Engineer: The target is kinesin light chain from Agaricus bisporus var. burnettii, possibly one domain of it.
Target sequence: MTSPAEGPPLRLLALDGGGIRGLSELLVLKEVMHQLMGVLSGLALVYSEQGQWKEAEALQMMVMEKRKRLLGDDHPHTLTSMGNLALTYWNLGQREEAEELEVMMEKRQQLSDDDYDC
Starting design, an antibody Fv with heavy chain H: and light chain L: VH: QVQLVQSGGGVVQPRRSLRLSCAASGFTLSDYKMHWVRQAPGKGLEWVAVIGRVGGRTYYADSVKGRFTVSRDNSKNTLYLQMNSLRAEDTSVYYCARDLFGPFIDGGLVPYLDTWGQGTLVTVSS VL: QPVLTQPPSASGSPGQRVTISCSGSSSFSSSVFVNWYQQLPGTAPKLLIYSNSNRASGVPDRFSGSKSGTSASLAISGLQSEDEAVYYCAARDPNQPFGRVFGGGTKLTVL

Modelled complex:
């Protein structure tokens, strides 16, 4: 999805002051979605603690998918979602899927440790 | 009760081999990653190796790579460390430890070892 | 190889508060979580704190952990003679899958 529903030339974009304001609104929406994913991640952990693995899986898959799009594949919160989904897969008996996700998570965390700025 | 009971240590000459055992009770070994950590006399802790929950993936510290092999027998609920080509610097108390994988809090993955065996002394001396 | 630096020793009198620090090398990221282990004389290490600040089961609330930037701290309030031990911080080894890096340990003496 692109904010430039402005298929017009770059000169038109530069002339529209709404572009700067629109960028601010997109950053606020992105932060709201980021915070929402944190709340849903927490709810999934509650399901996990209660042994409700199928409910946890549904939330964790959605949260991981959204985090990949919002934050990127290597973002620490995306990696956290991968780890928790791996735990859920394990408890659902999907052992090979769980281990594949664990290895992928670990490899991506190694790559992101040097790139991540706090 | 969750417990790890170790055996198999002793005194051995350099370049010889020794196998350590770590028997788990109170939990199913194959549900957890398992680690070996060693401590030379009067020194700190040094991570040695890990084996994955399915038992096929292993990773080693550079200091032991190619010489040590971690394995498990899930039917006996027992973890092993095969130590070949032993050197004087391998003299240590060896601990097995259970890795509690998850649940994870946002922004961090938690690598922690929640249950440790009692330790097994391996002495490599001429 | 990543290094976790701890003071080699610390001391305090009974009832006092003691803080033990743990800091990483230049590659020690603020997203890295630190665990703390207690090793009483002649025994195996025991998990005290995981994920920077969470107490392991059975650990008294006078033990607390925190992390700020690239530095982590273990605090022991209400110091007791049984707290005399070596304390290790630990973190993930960024160069080894599922590997661990331990600090050098801090020997706590209760005066």
């Amino acid at each position: 999805m692109t904010s430039p529903a402005e298929g017009p030339p770059l000169r038109l974009l530069a002339l529209d002051g709404g572009g700067i304001r629109g960028l601010s609104e997109l950053l606020v929406l992105k932060e709201v979605m980021h915070q929402l994913m944190g709340v849903l991640s927490g709810l999934a952990l509650v399901y996990s603690e209660q042994g409700q693995w199928k409910e946890a899986e549904a939330l964790q898959m959605m949260v991981m998918e959204k985090r990949k799009r919002l934050l990127g594949d290597d973002h620490p919160h995306t990696l956290t979602s991968m780890g928790n989904l791996a735990l859920t897969y394990w408890n659902l008996g999907q052992r090979e899927e769980a281990e594949e996700l664990e290895v992928m998570m670990e490899k991506r965390q190694q790559l992101s440790d040097d790139d991540y700025d706090c | 009760q969750v417990q790890l009971v170790q055996s198999g240590g002793g005194v051995v000459q350099p370049r010889r081999s020794l196998r350590l055992s770590c028997a788990a009770s109170g939990f199913t070994l194959s549900d957890y990653k398992m680690h070996w950590v060693r401590q030379a006399p009067g020194k700190g802790l040094e991570w040695v190796a890990v084996i994955g929950r399915v038992g096929g993936r292993t990773y080693y510290a550079d200091s032991v790579k190619g010489r040590f092999t971690v394995s498990r027998d899930n039917s006996k609920n027992t973890l092993y460390l095969q130590m070949n080509s032993l050197r004087a610097e391998d003299t240590s108390v060896y601990y097995c430890a259970r890795d509690l994988f998850g649940p994870f809090i946002d922004g961090g993955l938690v690598p922690y070892l929640d249950t440790w065996g009692q330790g097994t002394l391996v002495t490599v001396s001429s | 190889q990543p290094v976790l630096t701890q003071p080699p020793s610390a001391s305090g009198s009974p009832g006092q508060r003691v803080t033990i620090s743990c800091s990483g090398s230049s590659s020690f990221s603020s997203s890295v979580f630190v665990n703390w282990y207690q090793q009483l004389p002649g025994t195996a290490p025991k998990l005290l704190i995981y994920s920077n600040s969470n107490r392991a089961s059975g650990v008294p609330d006078r033990f607390s952990g925190s992390k700020s930037g690239t530095s982590a701290s273990l605090a022991i309030s209400g110091l007791q003679s049984e707290d005399e031990a070596v304390y290790y911080c630990a973190a993930r080894d960024p160069n080894q899958p599922f590997g661990r890096v331990f600090g050098g340990g801090t020997k706590l003496t209760v005066l």
Every structure and binding effect discussed here comes from computation, not from measurement. The first design carries the substitution H:G107→S, in CDR-H3. What does that do?

Analyst: It is computed to be unfavorable, so the starting design remains the working design. Residues are numbered sequentially along each chain; a prefix marks the binder's, and the target's have none. In the starting design, the backbone of H:G107 hydrogen-bonds to T80 on a target helix. With serine there, that bond is gone and the model settles on no clear placement for the residue. Glycine has no side chain, so even a small one may be unwelcome at this spot.

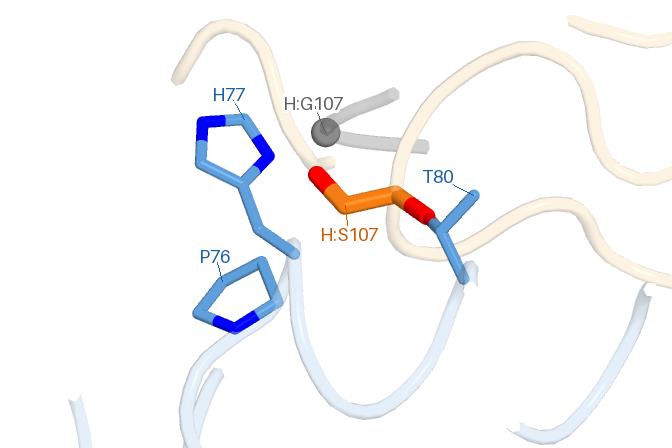
Close-up of H:G107→S near target residues P76, H77 and T80, with the old side chain in gray, the new one in orange and the target's residues in blue. The close-ups each come from a single predicted structure, whose polar contacts are dashed; the text goes by what most predictions agree on, which may be fewer bonds.

Engineer: Two positions along the same loop, H:L109→S replaces a greasy side chain with a small polar one. How does it fare?

Analyst: Predicted affinity is essentially unchanged, and the substitution isn't carried forward. H:L109 lies against T80 and Q109 of the target, while the serine makes no lasting contact. The backbone bond from H:G107 to T80 disappears here too, so losing that bond can't by itself explain the previous result. Leucine's contact at this edge probably contributes little.

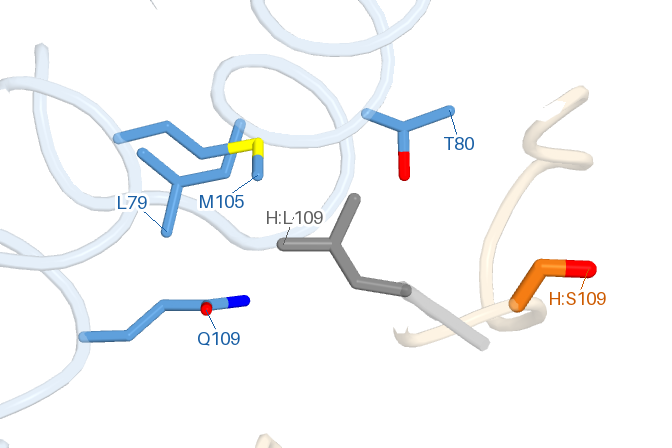
Close-up of H:L109→S with target residues L79, T80, M105 and Q109.

Engineer: Now the light chain: L:P97→L, in CDR-L3.

Analyst: This design is predicted to bind more tightly, and it becomes the working design. L:P97 only grazes E106 and Q110, whereas L:L97 lies against E106, K107 and Q110. Leucine's larger nonpolar surface plausibly covers more of the target's helix here. Elsewhere, H:V54 gains a contact with R95.

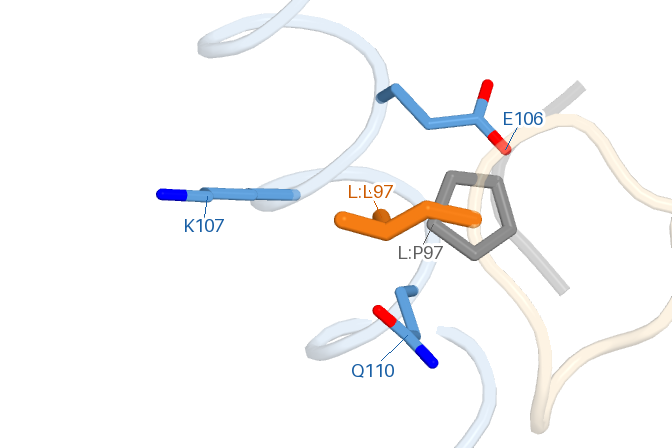
Close-up of L:P97→L with target residues E106, K107 and Q110.

Engineer: The next design combines three substitutions: H:K33→R in CDR-H1, L:S26→A in CDR-L1 and L:L97→D at the position just altered. Does the combination hold up?

Analyst: The modelled interaction gets weaker, so the working design keeps H:K33, L:S26 and L:L97. The positive charge at H:33 survives, but its salt bridge moves from E102 to E106. L:A26 can't replace the serine's hydrogen bond to D117. L:D97 trades broad contact for a salt bridge with K107, and its negative charge may sit poorly near E106. Nothing here separates the three effects.

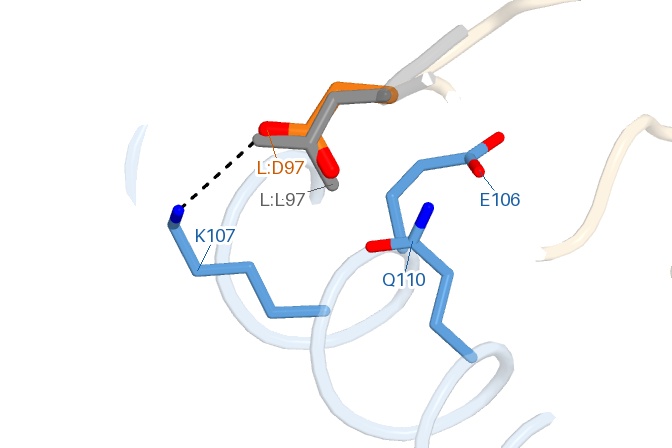
Close-up of L:L97→D with target residues E106, K107 and Q110.

Engineer: What about L:R92→H, also in CDR-L3? Arginine there has two acidic partners.

Analyst: The calculation finds no real difference, and the working design stays put. L:R92 forms salt bridges with E106 and D113 and rests on Q109. Histidine keeps a hydrogen bond to E106 and contact with Q109, but loses D113. The whole pose shifts as well: L:F33 reaches P76, while L:L97 lets go of K107 and Q110. Histidine's remaining polar contact may partly compensate.

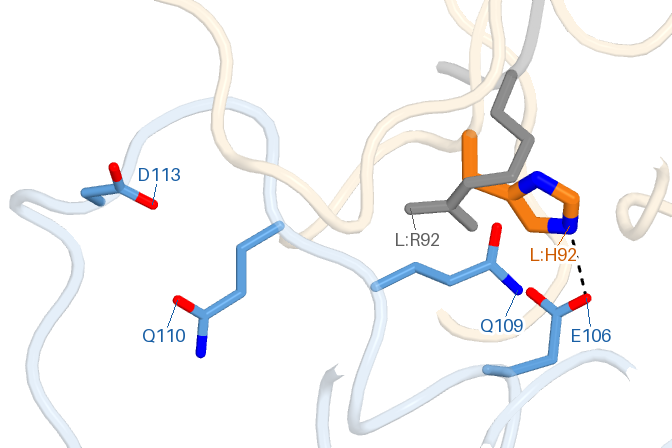
Close-up of L:R92→H with target residues E106, Q109, Q110 and D113.

Engineer: Back at L:97, the substitution L:L97→F tries a bulkier, aromatic side chain.

Analyst: It is disfavored by the calculation, and leucine stays. Phenylalanine keeps every contact leucine makes, with E106, K107 and Q110, and adds V103. The contacts therefore don't explain the loss. They do show that more contact at this position doesn't guarantee a better prediction.

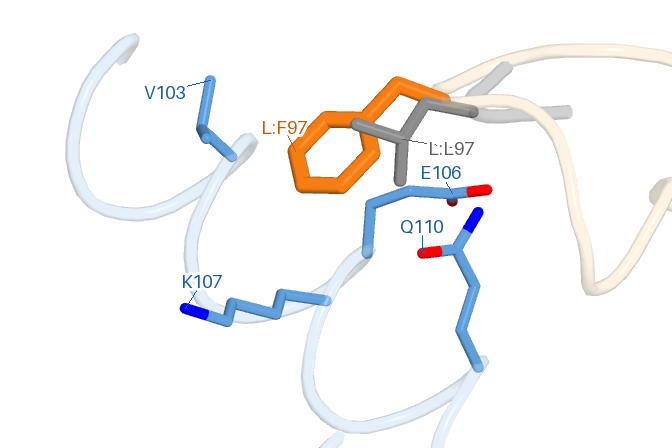
Close-up of L:L97→F with target residues V103, E106, K107 and Q110.

Engineer: Another triple, all in the heavy chain: H:R53→I in CDR-H2, with H:F104→H and H:L109→S in CDR-H3.

Analyst: Predicted affinity decreases, and none of the three is carried forward. H:R53 lies on W90 and forms a salt bridge with E102; isoleucine, which has no charge, leaves both for E99. H:F104 contacts G83 and N84 and makes a backbone hydrogen bond to N84, but histidine there has only slight contact with L45 and N84. H:S109 again touches nothing lastingly. A new salt bridge from H:D31 to R95 doesn't rescue the design. H:L109→S is neutral alone in the starting design, which hints that the other two matter more, without proving it.

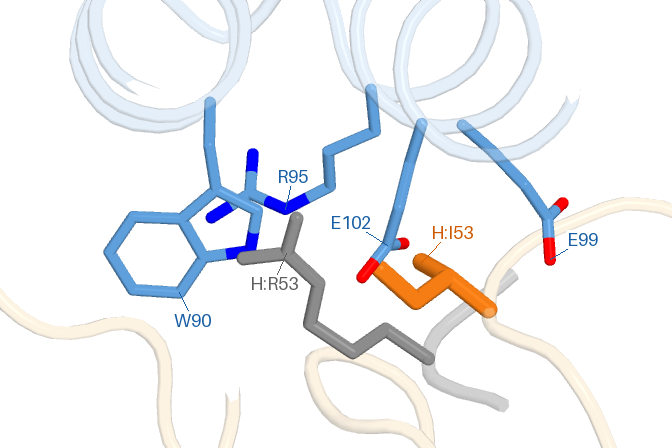
Close-up of H:R53→I with target residues W90, R95, E99 and E102.

Engineer: H:F101 sits in the middle of CDR-H3's contacts. What happens with H:F101→R?

Analyst: The design is predicted to bind more weakly, so phenylalanine stays. H:F101 lies against G83, A86, E102 and M105, and arginine keeps none of these, touching only L87. Replacing an aromatic ring with a charged chain likely costs nonpolar burial that E102's opposite charge doesn't repay; the model shows no salt bridge there.

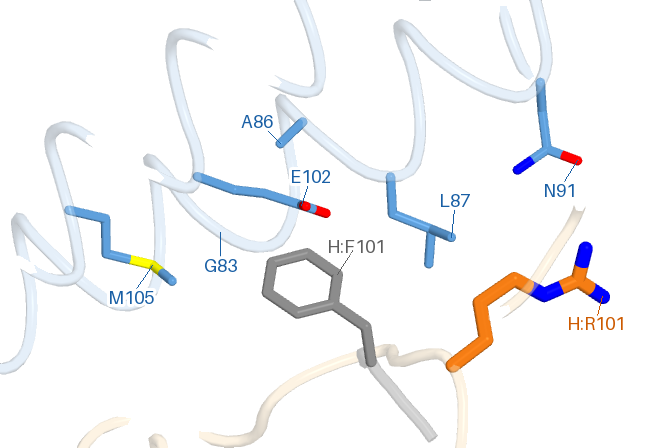
Close-up of H:F101→R with target residues G83, A86, L87, N91, E102 and M105.

Engineer: And H:P103→M, a longer nonpolar side chain in the same loop?

Analyst: This one is computed to be unfavorable, and the working design keeps its proline. H:P103 touches L87. Methionine holds that contact and adds L45 and S48, while H:I105 also reaches L45. Against this, H:L109 loses L79 and Q109, and L:L97 loses Q110. Methionine is more flexible than proline, which may carry a cost, but the contacts alone don't settle it.

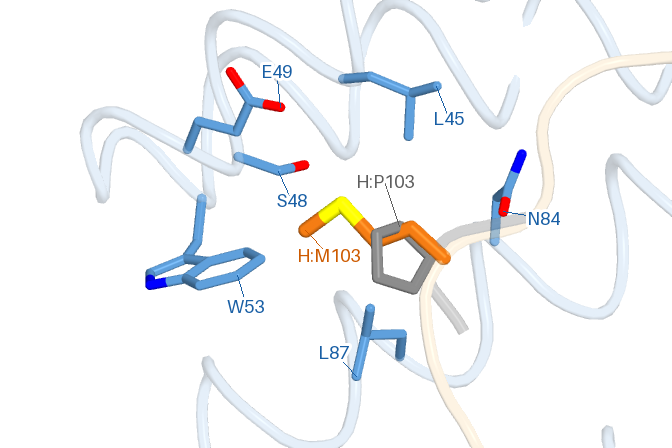
Close-up of H:P103→M with target residues L45, S48, E49, W53, N84 and L87.

Engineer: In CDR-H2, H:V54→S swaps a nonpolar side chain for a small polar one.

Analyst: The substitution is favored by the calculation and joins L:L97 in the working design. H:V54 lies against W90 and R95, and its backbone hydrogen-bonds to E99. Serine gives up the packing but keeps the backbone bond and adds a side-chain hydrogen bond to E99. H:R57 also gains a salt bridge with E96. A polar side chain probably suits this acidic stretch of the target better than valine does.

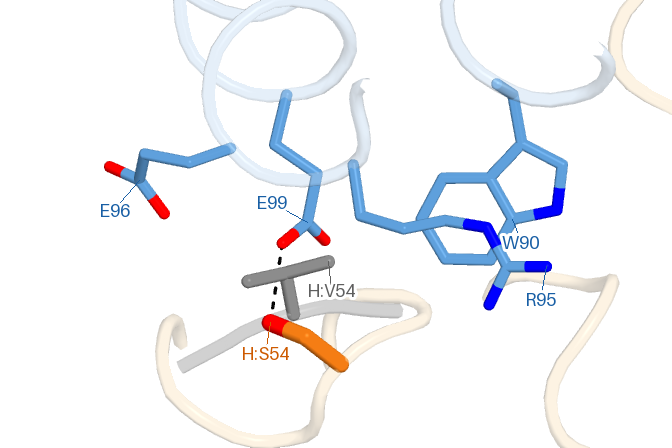
Close-up of H:V54→S with target residues W90, R95, E96 and E99.

Engineer: Three more together: H:R53→Y in CDR-H2, H:P111→Y in CDR-H3 and L:N95→K in CDR-L3.

Analyst: The modelled interaction gets stronger, and all three enter the working design. H:Y53 contacts W90, R95, E99 and E102 and hydrogen-bonds to E102, replacing arginine's salt bridge. H:P111 has no lasting contact, whereas H:Y111 packs against E102 and hydrogen-bonds to it. L:K95 gains a backbone hydrogen bond to Q110. The pose shifts, bringing H:Y32 onto W90 and H:D31 into a salt bridge with R95, though H:S54 loses its bonds to E99. Tyrosine can offer both a ring and a polar group, which may help, but the gain can't be assigned to any one substitution.

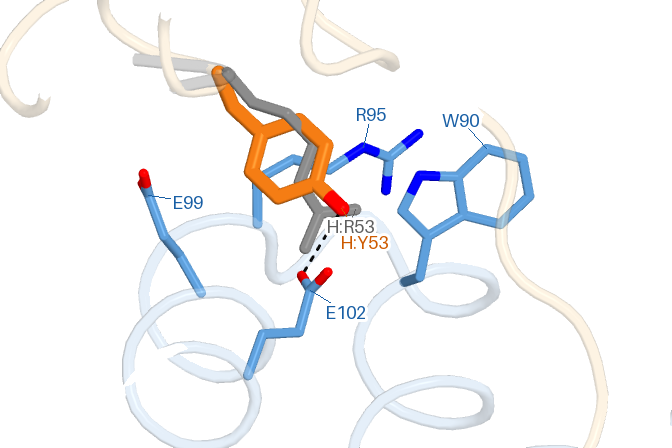
Close-up of H:R53→Y, with the old binder laid onto the new pose, and target residues W90, R95, E99 and E102.

Engineer: Does L:D93→L, in CDR-L3, change anything?

Analyst: Predicted affinity stays about level, and aspartate is retained. Neither side chain makes lasting contact with the target, which fits the flat result. Nearby, L:P94 loses its backbone bond to Q110 while L:K95 gains one to D113.

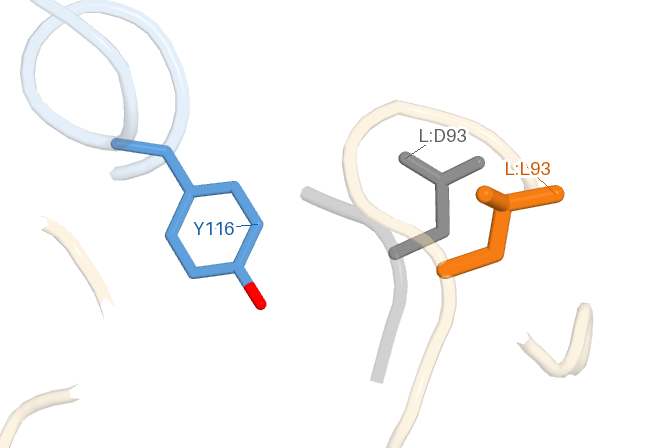
Close-up of L:D93→L with target residue Y116.

Engineer: Next door, L:P94→S?

Analyst: Again the calculation sees no meaningful change, so proline remains. Serine keeps the backbone hydrogen bond to Q110 and the contact with D113, and adds a hydrogen bond to D117. Meanwhile L:F98 loses its backbone bond to E106. The gain and the loss may roughly cancel.

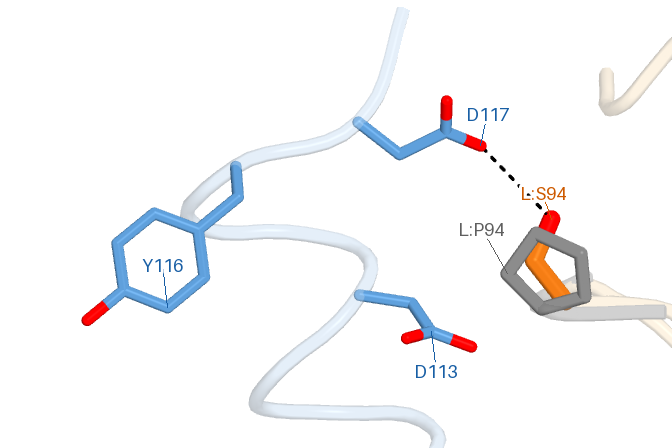
Close-up of L:P94→S with target residues D113, Y116 and D117.

Engineer: H:K33 is back in play, this time alone, as H:K33→L.

Analyst: Predicted affinity decreases sharply, and lysine stays. Its salt bridge with E102 vanishes, and leucine finds no lasting contact. The likeliest reason is the lost positive charge, since a nonpolar side chain can't answer E102. Some CDR-H3 contacts go too, including those of H:F101 with A86 and H:F104 with G83.

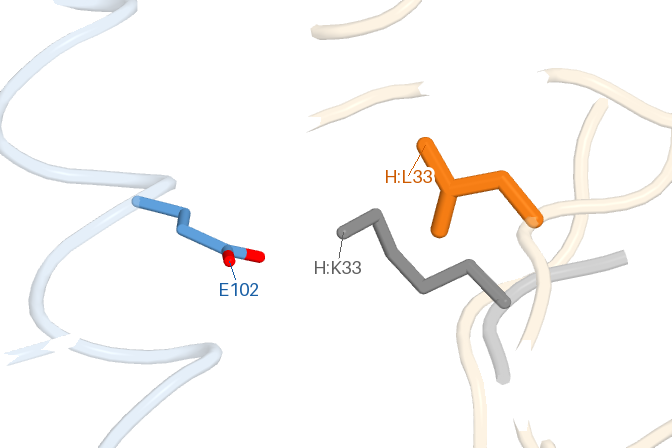
Close-up of H:K33→L with target residue E102.

Engineer: L:A56→P is in CDR-L2. Does it matter?

Analyst: It is predicted to be neutral, and the working design is unchanged. Neither alanine nor proline touches the target, so little direct effect is expected. The only contact lost is that of L:P94 with D113.

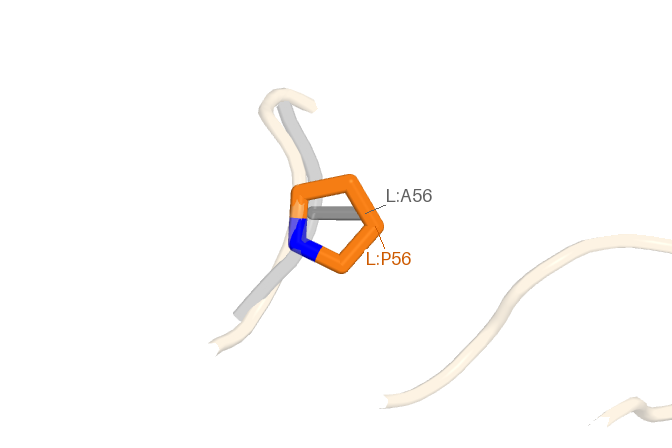
Close-up of L:A56→P, with no target residue close enough to be drawn.

Engineer: H:Y53→L puts a nonpolar, non-aromatic side chain where the tyrosine now sits.

Analyst: The design is predicted to bind far more weakly, so tyrosine stays. Leucine keeps R95 and E99 and gains a backbone hydrogen bond to E99, but loses W90, E102 and the hydrogen bond to E102. Losing both the aromatic ring and the polar group is the probable cause. This shows that tyrosine outperforms leucine here, not how much it gains over the original arginine.

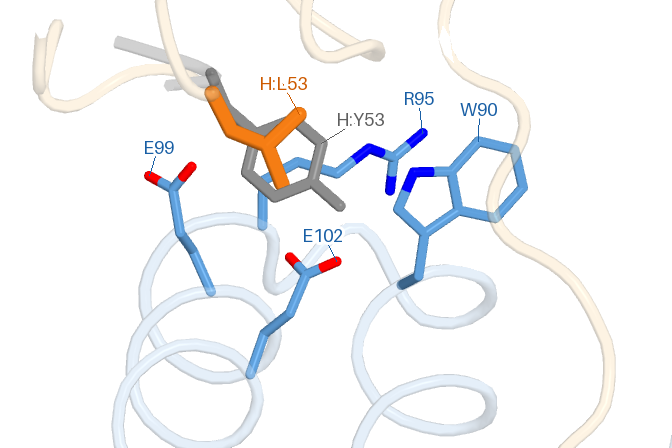
Close-up of H:Y53→L with target residues W90, R95, E99 and E102.

Engineer: And L:R92→E, which reverses the charge at that position?

Analyst: The modelled interaction is about as strong as before, and arginine is kept. The salt bridges with E106 and D113 are lost, and glutamate puts a like charge close to E106. That should be unfavorable, so the contacts don't explain the flat result.

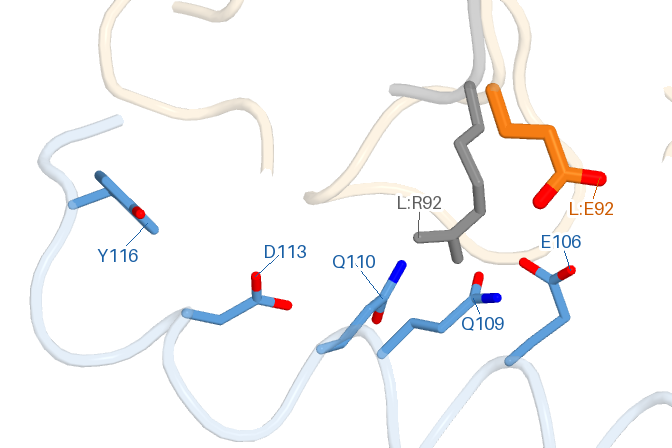
Close-up of L:R92→E with target residues E106, Q109, Q110, D113 and Y116.

Engineer: Which design comes out on top, then?

Analyst: The best is the working design from the H:Y53, H:Y111 and L:K95 combination, which also carries H:S54 and L:L97. It is predicted to bind far more tightly than the starting design, with moderate confidence in its modelled interface.
Final design: VH: QVQLVQSGGGVVQPRRSLRLSCAASGFTLSDYKMHWVRQAPGKGLEWVAVIGYSGGRTYYADSVKGRFTVSRDNSKNTLYLQMNSLRAEDTSVYYCARDLFGPFIDGGLVYYLDTWGQGTLVTVSS VL: QPVLTQPPSASGSPGQRVTISCSGSSSFSSSVFVNWYQQLPGTAPKLLIYSNSNRASGVPDRFSGSKSGTSASLAISGLQSEDEAVYYCAARDPKQLFGRVFGGGTKLTVL

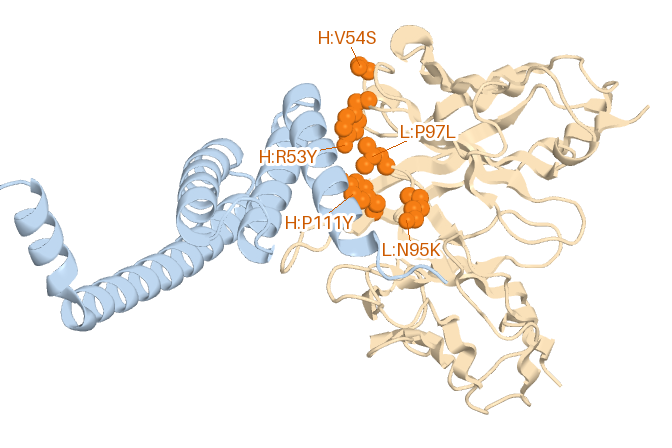
The whole final complex, with the target in pale blue, the binder in pale orange and the side chains that differ from the start as orange spheres.

Engineer: What does this target want from a binder?

Analyst: The predictions favor a positive charge at H:33 facing E102. Lysine is the best choice tried: leucine is much worse, and arginine appears only in a weaker combination. At H:53 they favor tyrosine, which reaches W90 and E102; leucine is much worse, and isoleucine falls within another weaker combination. H:Y111 and L:K95 arrive alongside H:Y53, so their own value remains open.

In CDR-H3, the predictions favor keeping the aromatic H:F101 against the helices, the compact H:G107, and H:P103. H:F104 may matter too, but it is only tested in company. H:54 does better with small, polar serine than with valine. L:97 favors leucine over proline or phenylalanine, and aspartate there appears only in a weaker combination.

The things to avoid are an arginine at H:101, a side chain at H:107 and the loss of charge at H:33. L:92, L:93, L:94 and L:56 tolerate the changes tried, as does H:109 in the starting design, so they look like freer positions. Even L:R92's salt bridges seem dispensable in the calculation, a reminder that a visible contact isn't always one that counts.